The target is an acetyltransferase of the GNAT family from a bacterium of the Terrabacteria group. The site addressed by the binder, a nanobody, spans a helix and the strands and loops beside it.

Target sequence: MKLEMREDRAVLIDDEKVVAYCSFVEEKDVWMIEHTVVDEAYQGQGLAKKVFLKVVQEARKQGKKIVPICSYAIHQFEKDESLKDVLKG

Starting nanobody: QVQLVESGGGLVQAGGSLRLSCAASGYTGSPAFTGWYRQAPGKERELVAGISRSGSFIYYADSVKGRFTISRDNAKNTVYLQMNSLKPEDTAVYYCAAEAGGGVNGFYWGQGTQVTVSS

Co-folded model of the target and the binder:
Amino acid sequence: MKLEMREDRAVLIDDEKVVAYCSFVEEKDVWMIEHTVVDEAYQGQGLAKKVFLKVVQEARKQGKKIVPICSYAIHQFEKDESLKDVLKG
Amino acid sequence: QVQLVESGGGLVQAGGSLRLSCAASGYTGSPAFTGWYRQAPGKERELVAGISRSGSFIYYADSVKGRFTISRDNAKNTVYLQMNSLKPEDTAVYYCAAEAGGGVNGFYWGQGTQVTVSS
């Protein structure tokens, strides 16, 4: 599988098909993570975490802060103290 | 079936206050995220304030920080937006939105409540 960044999301691609993504809306220096989606046939393989952490990594690189809106993102920010550096306060 | 009902909008003079309510029904428990969005004429809808189920994450847009306060009453399954020091620029339709949860990414939206701030 190939993990890549697009303009408004991180995607995982298997055989030319997007099988997971984490999408955000950008306002100024804030990324609002609105969707984390995994193809039903690919669930249970940790793909949601991969696309989510790719967005986090890119936000750090670009100096962006994150608002976790979707339930997956909220859960990750609640349980992982290492993500606080990118949390929009 | 989930429903969100906004209330508390109206006409107010600049410097005044309003309190918006978003009552949720049809949920088993509380939504993971509830947000107040607004859309002014000719502008894109924007997230103004948001709160997580536990209250561990609270967000305010820079334009309202210090003037607006989001809170929740878990017993009533209701989220509030206290809007103080209102400005004409706050004039918009305010929408309550809640994250659906339950394994499907999605949002439920209220029908909106008009807030008009006159100078």

Residues are numbered sequentially along each chain, without an antibody numbering scheme. All structures and outcomes here are computed predictions, and no affinity has been measured.

At the start, the binder's CDR1 and CDR3 lie against target residues I69, C70, S71 and I74. CDR2 meets the helix around target E78, while framework residues reach target M32, K88 and G89. Each mutant is built on the running best, initially this design, and compared with it.

The first mutant combines F33R in CDR1 with N105R in CDR3. Binder F33 rests on target I69 and I74, whereas N105 has no stable contact. The pair is expected to hurt badly. The mutant cannot be placed reliably on the target. A charged arginine is probably a poor partner for isoleucines, though either replacement could be responsible.

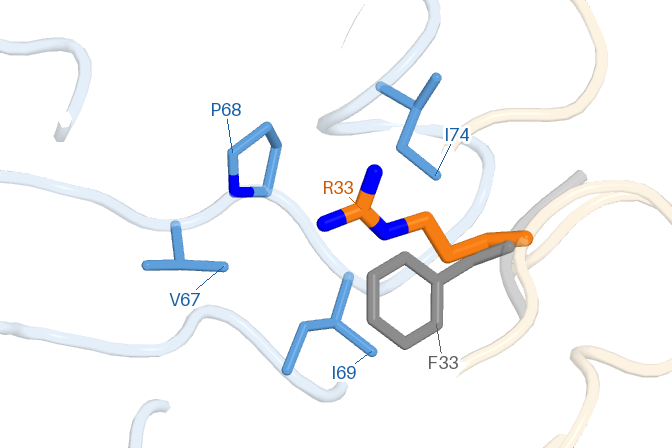
F33R near target I69 and I74, with the mutant laid onto the earlier pose, the old side chain in gray, the new in orange and target residues in blue. The close-ups each come from a single predicted structure, whose polar contacts are dashed; only those that persist from model to model count as bonds in the text.

F57M and Y59R both alter CDR2, where F57 lies against target P68, I74, F77, E78 and L87, and Y59 against M32, V67 and K88. A large loss is expected, and no dependable pose emerges. Arginine would bring a positive charge toward target K88, a plausible liability, but its effect cannot be separated from that of the methionine.

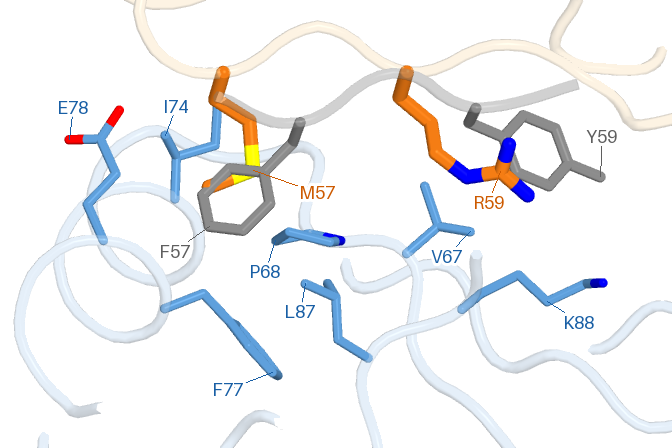
F57M and Y59R with target V67, I74, F77, L87 and K88.

F33W enlarges the ring that covers target I69 and I74. It is expected to make no real difference. The tryptophan keeps those contacts and also reaches target V67, so there appears to be room for a bigger ring, with no evident reward here.

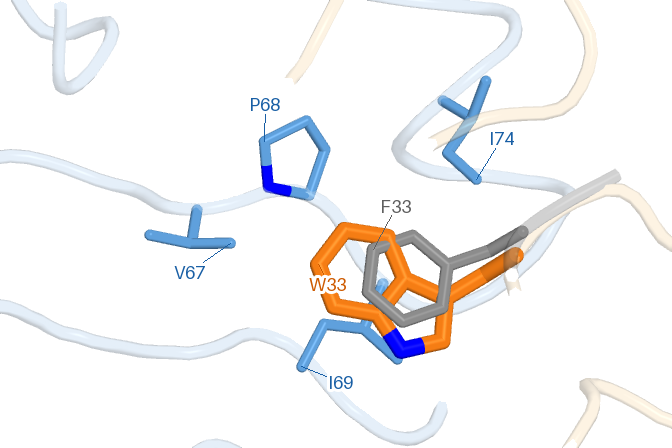
F33W with target V67, P68, I69 and I74.

In CDR3, E99Y replaces a glutamate lying against target C70 and S71. This replacement is expected to hurt. The mutant's position on the target becomes uncertain, perhaps because a rigid aromatic ring is too bulky for this spot.

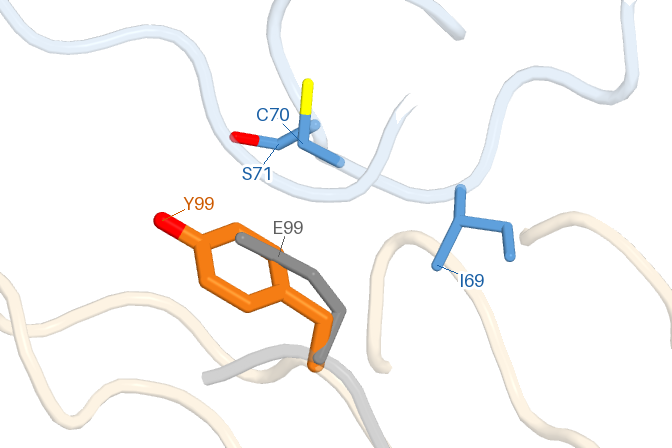
E99Y near target I69, C70 and S71, with the mutant laid onto the earlier pose.

F57L exchanges the ring touching target P68, I74, F77, E78 and L87 for a branched aliphatic side chain. The change is expected to help, and this mutant becomes the running best. Leucine retains I74, E78 and L87 while giving up P68 and F77, and binder S52 gains a hydrogen bond to target E78. The smaller side chain may let CDR2 settle more comfortably against the helix. Touching more residues is not always an advantage.

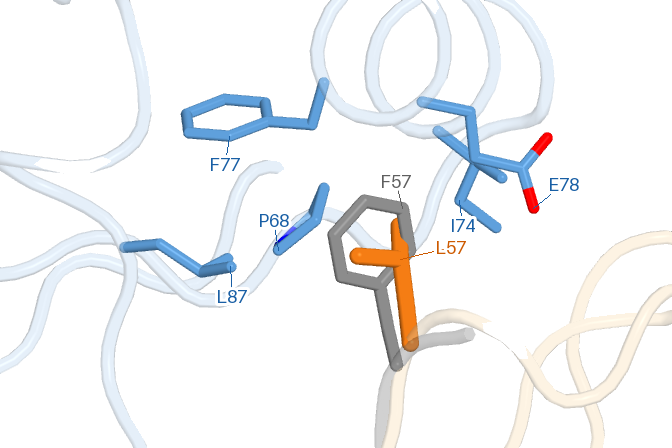
F57L with target P68, I74, F77, E78 and L87.

With L57 in place, F33W is paired with V104D. Binder F33 still covers target I69 and I74, and V104 has no lasting partner. The expected effect is neutral. Tryptophan takes over the phenylalanine's contacts, and the aspartate only grazes target H35 and V37, so the interface changes little.

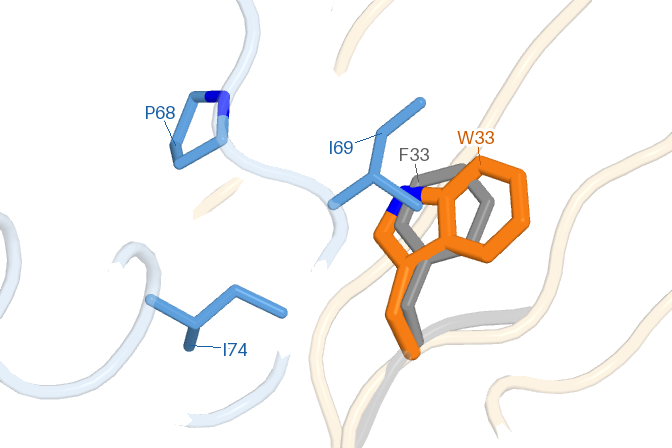
F33W with target P68, I69 and I74.

A100G and N105E fall in CDR3, where A100 makes no consistent contact and N105 brushes target Y21, H35 and V37. Together they are expected neither to help nor to hurt. Neither new residue engages the target steadily, which suggests that the asparagine's light contacts contribute little.

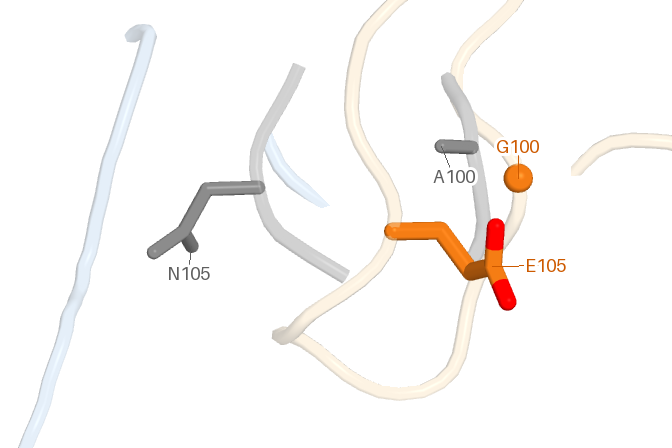
N105E and A100G, with the old binder laid onto the new pose and no target residue close enough to draw.

Farther along CDR3, G106D accompanies F107S. The glycine skims target H35, and the phenylalanine leans on I69. This mutant is expected to hurt binding. Both new residues lose steady touch with the target, although binder E99 now meets I69. Removing a hydrophobic cover from I69 is a likely cost, and the loop may also miss the glycine's flexibility.

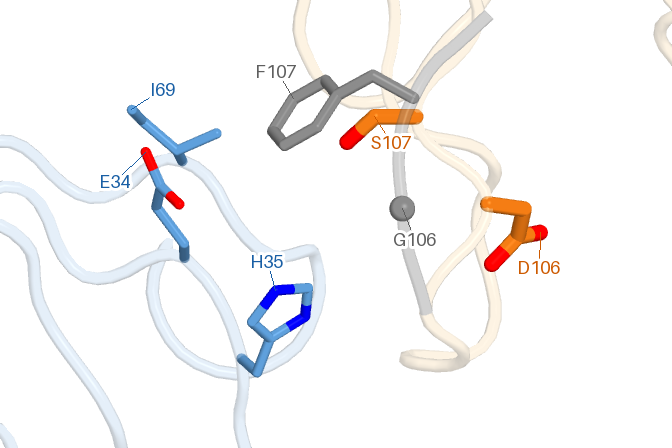
F107S and G106D with target E34, H35 and I69.

F33Y adds a hydroxyl to the ring over target I69 and I74, while N105W puts a large ring where asparagine lightly touches Y21, H35 and V37. The combination is expected to hurt severely. Yet tyrosine keeps the isoleucine contacts and tryptophan lies against V37, so the contacts do not explain the loss.

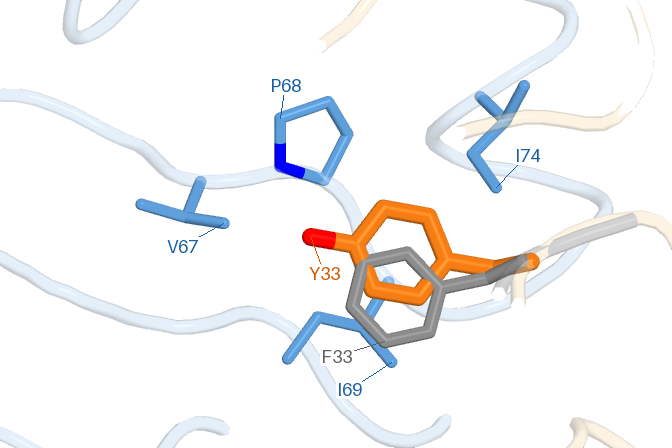
F33Y with target V67, P68, I69 and I74.

The next mutant carries S54L and Y59D. Binder S54 hydrogen-bonds to target E78, and Y59 rests against V67 and K88. Here the expected harm is large. Leucine cannot supply the hydrogen bond and scarcely reaches E78. Aspartate still touches V67 and forms a salt bridge with K88, which also bonds to the backbone of binder Y60. These gains seemingly fail to repay the loss of the serine hydroxyl, the aromatic ring, or both.

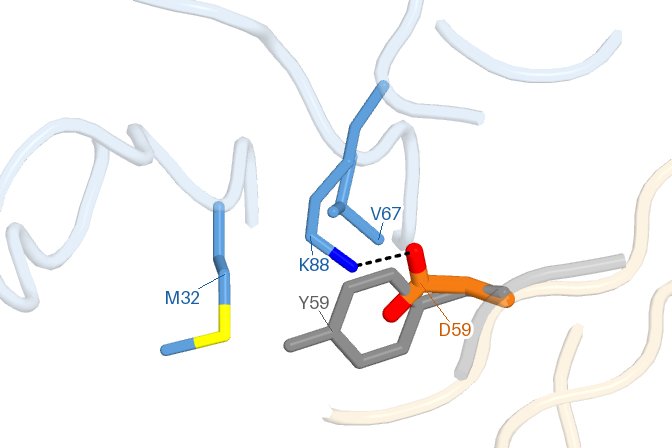
Y59D with target M32, V67 and K88.

F33L removes the ring from target I69 and I74, and S56Q lengthens a residue that hydrogen-bonds to E78. These replacements are expected to hurt greatly, leaving no trustworthy pose. Leucine may cover the isoleucines less well, or glutamine may be too long for the serine's bonding geometry.

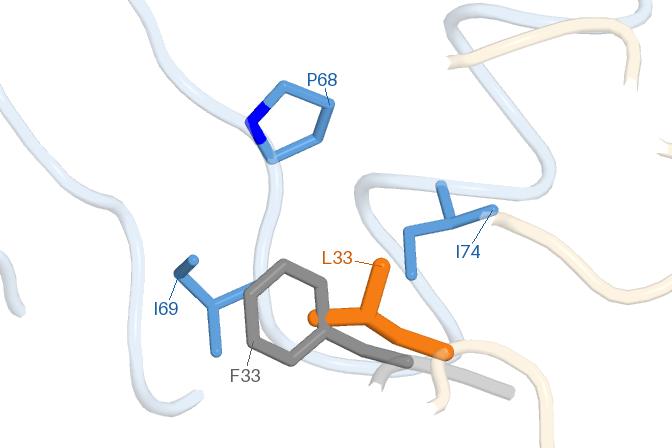
F33L with target P68, I69 and I74.

G103Y adds a ring at a CDR3 position with no regular target contact. Binding is expected to stay about the same. The tyrosine makes only glancing contact with target Q43, probably too peripheral to matter.

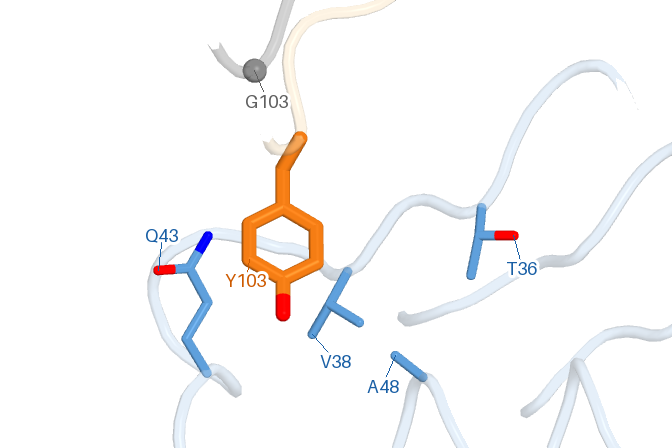
G103Y with target T36, V38, Q43 and A48.

E99V is combined with N105E. In the running best, E99 touches target C70, and N105 brushes Y21, H35 and V37. The pair is expected to help, and both replacements are carried forward. Valine sits lightly against target I69, C70 and S71, E105 has no stable partner, and binder F107 gains contact with H35. Since N105E appeared earlier in a neutral mutant, valine is the likelier contributor, though it is not tested alone. A compact, uncharged side chain may suit this largely nonpolar spot.

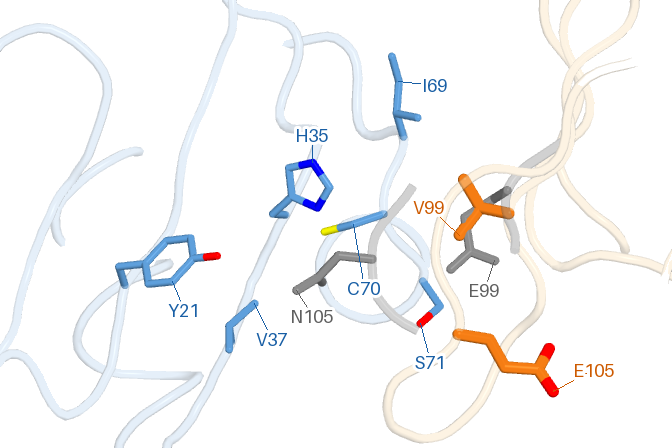
E99V and N105E with target H35, V37, I69, C70 and S71.

On this background, F33W and G103Y are introduced together. Binder F33 lies on target I69 and I74, while G103 has no steady partner. They are expected to help, and the mutant becomes the running best. Tryptophan touches the same isoleucines and tyrosine finds no lasting contact, so their own contacts offer no explanation. Each was neutral earlier, suggesting that the benefit depends on their pairing or on the altered CDR3.

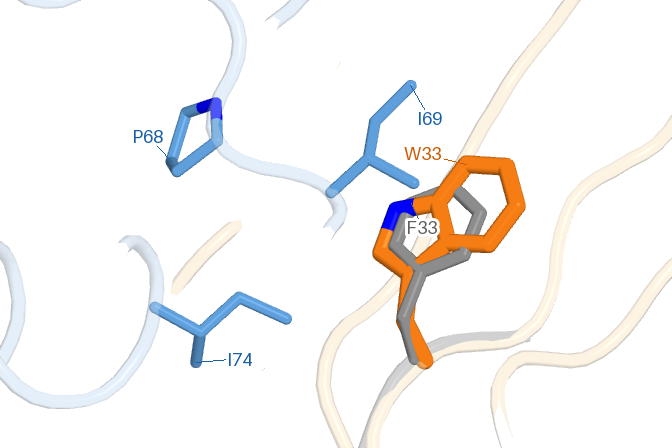
F33W with target P68, I69 and I74.

W33Y and S52I change neighbors of target I74. Binder W33 covers I69 and I74, and S52 touches I74 while hydrogen-bonding to E78. A steep drop in binding is expected. Tyrosine keeps only I69, and isoleucine touches I74 and E78 without the hydrogen bond. Binder A32 also loses target S71, and L57 loses I74. The loops appear to be unseated from the helix, through either replacement or both.

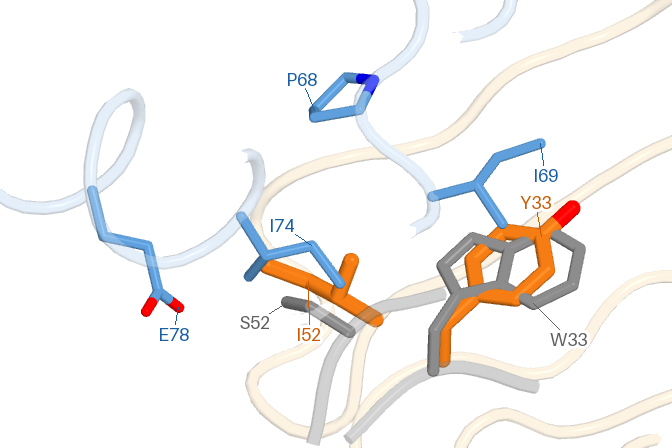
W33Y and S52I with target P68, I69, I74 and E78.

V99H is paired with the reversion E105N. Valine lightly touches target I69, C70 and S71, while E105, in the current running best, lies against S71 and hydrogen-bonds to its side chain and backbone. This mutant is expected to hurt substantially. Histidine meets I69 and C70 and bonds to the backbone of target E34, but N105 lies against H35, and the bonds to S71 are gone. Their loss may be the cause, as may a ring at position 99, where tyrosine also fared poorly.

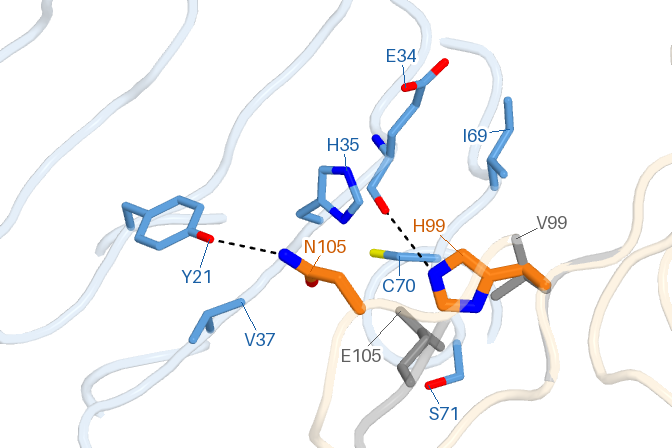
E105N and V99H with target E34, H35, I69, C70 and S71, the old binder laid onto the new pose.

The best design overall carries F33W, F57L, E99V, G103Y and N105E. Its interface is modelled with confidence, and it is predicted to bind far better than the starting nanobody.

Final sequence: QVQLVESGGGLVQAGGSLRLSCAASGYTGSPAWTGWYRQAPGKERELVAGISRSGSLIYYADSVKGRFTISRDNAKNTVYLQMNSLKPEDTAVYYCAAVAGGYVEGFYWGQGTQVTVSS

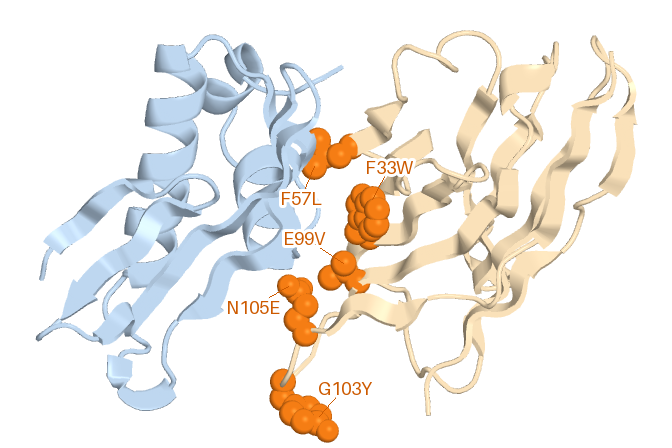
The whole final complex, with the target in pale blue, the binder in pale orange and side chains that differ from the start as orange spheres.

For this target, the predictions favor hydrophobic cover over I69 and I74, supplied by tryptophan or phenylalanine at binder position 33 and phenylalanine at 107. At binder position 57, leucine is preferred to phenylalanine against target I74 and L87. Target E78 is best served by short hydrogen-bond donors, the binder's S52, S54 and S56. The favored design also pairs a small nonpolar residue at 99 with a glutamate at 105 that can bond to target S71. It retains binder Y59 against target V67 and K88, along with the untested salt bridge from binder D62 to K88.

The predictions argue against rings at binder position 99, bulkier substitutes for the serines around target E78, and charged residues at 59. Mutants with arginine, leucine or tyrosine at 33, or serine at 107, are also disfavored. Most of these warnings come from paired replacements, so they apply more firmly to the combinations than to any single residue.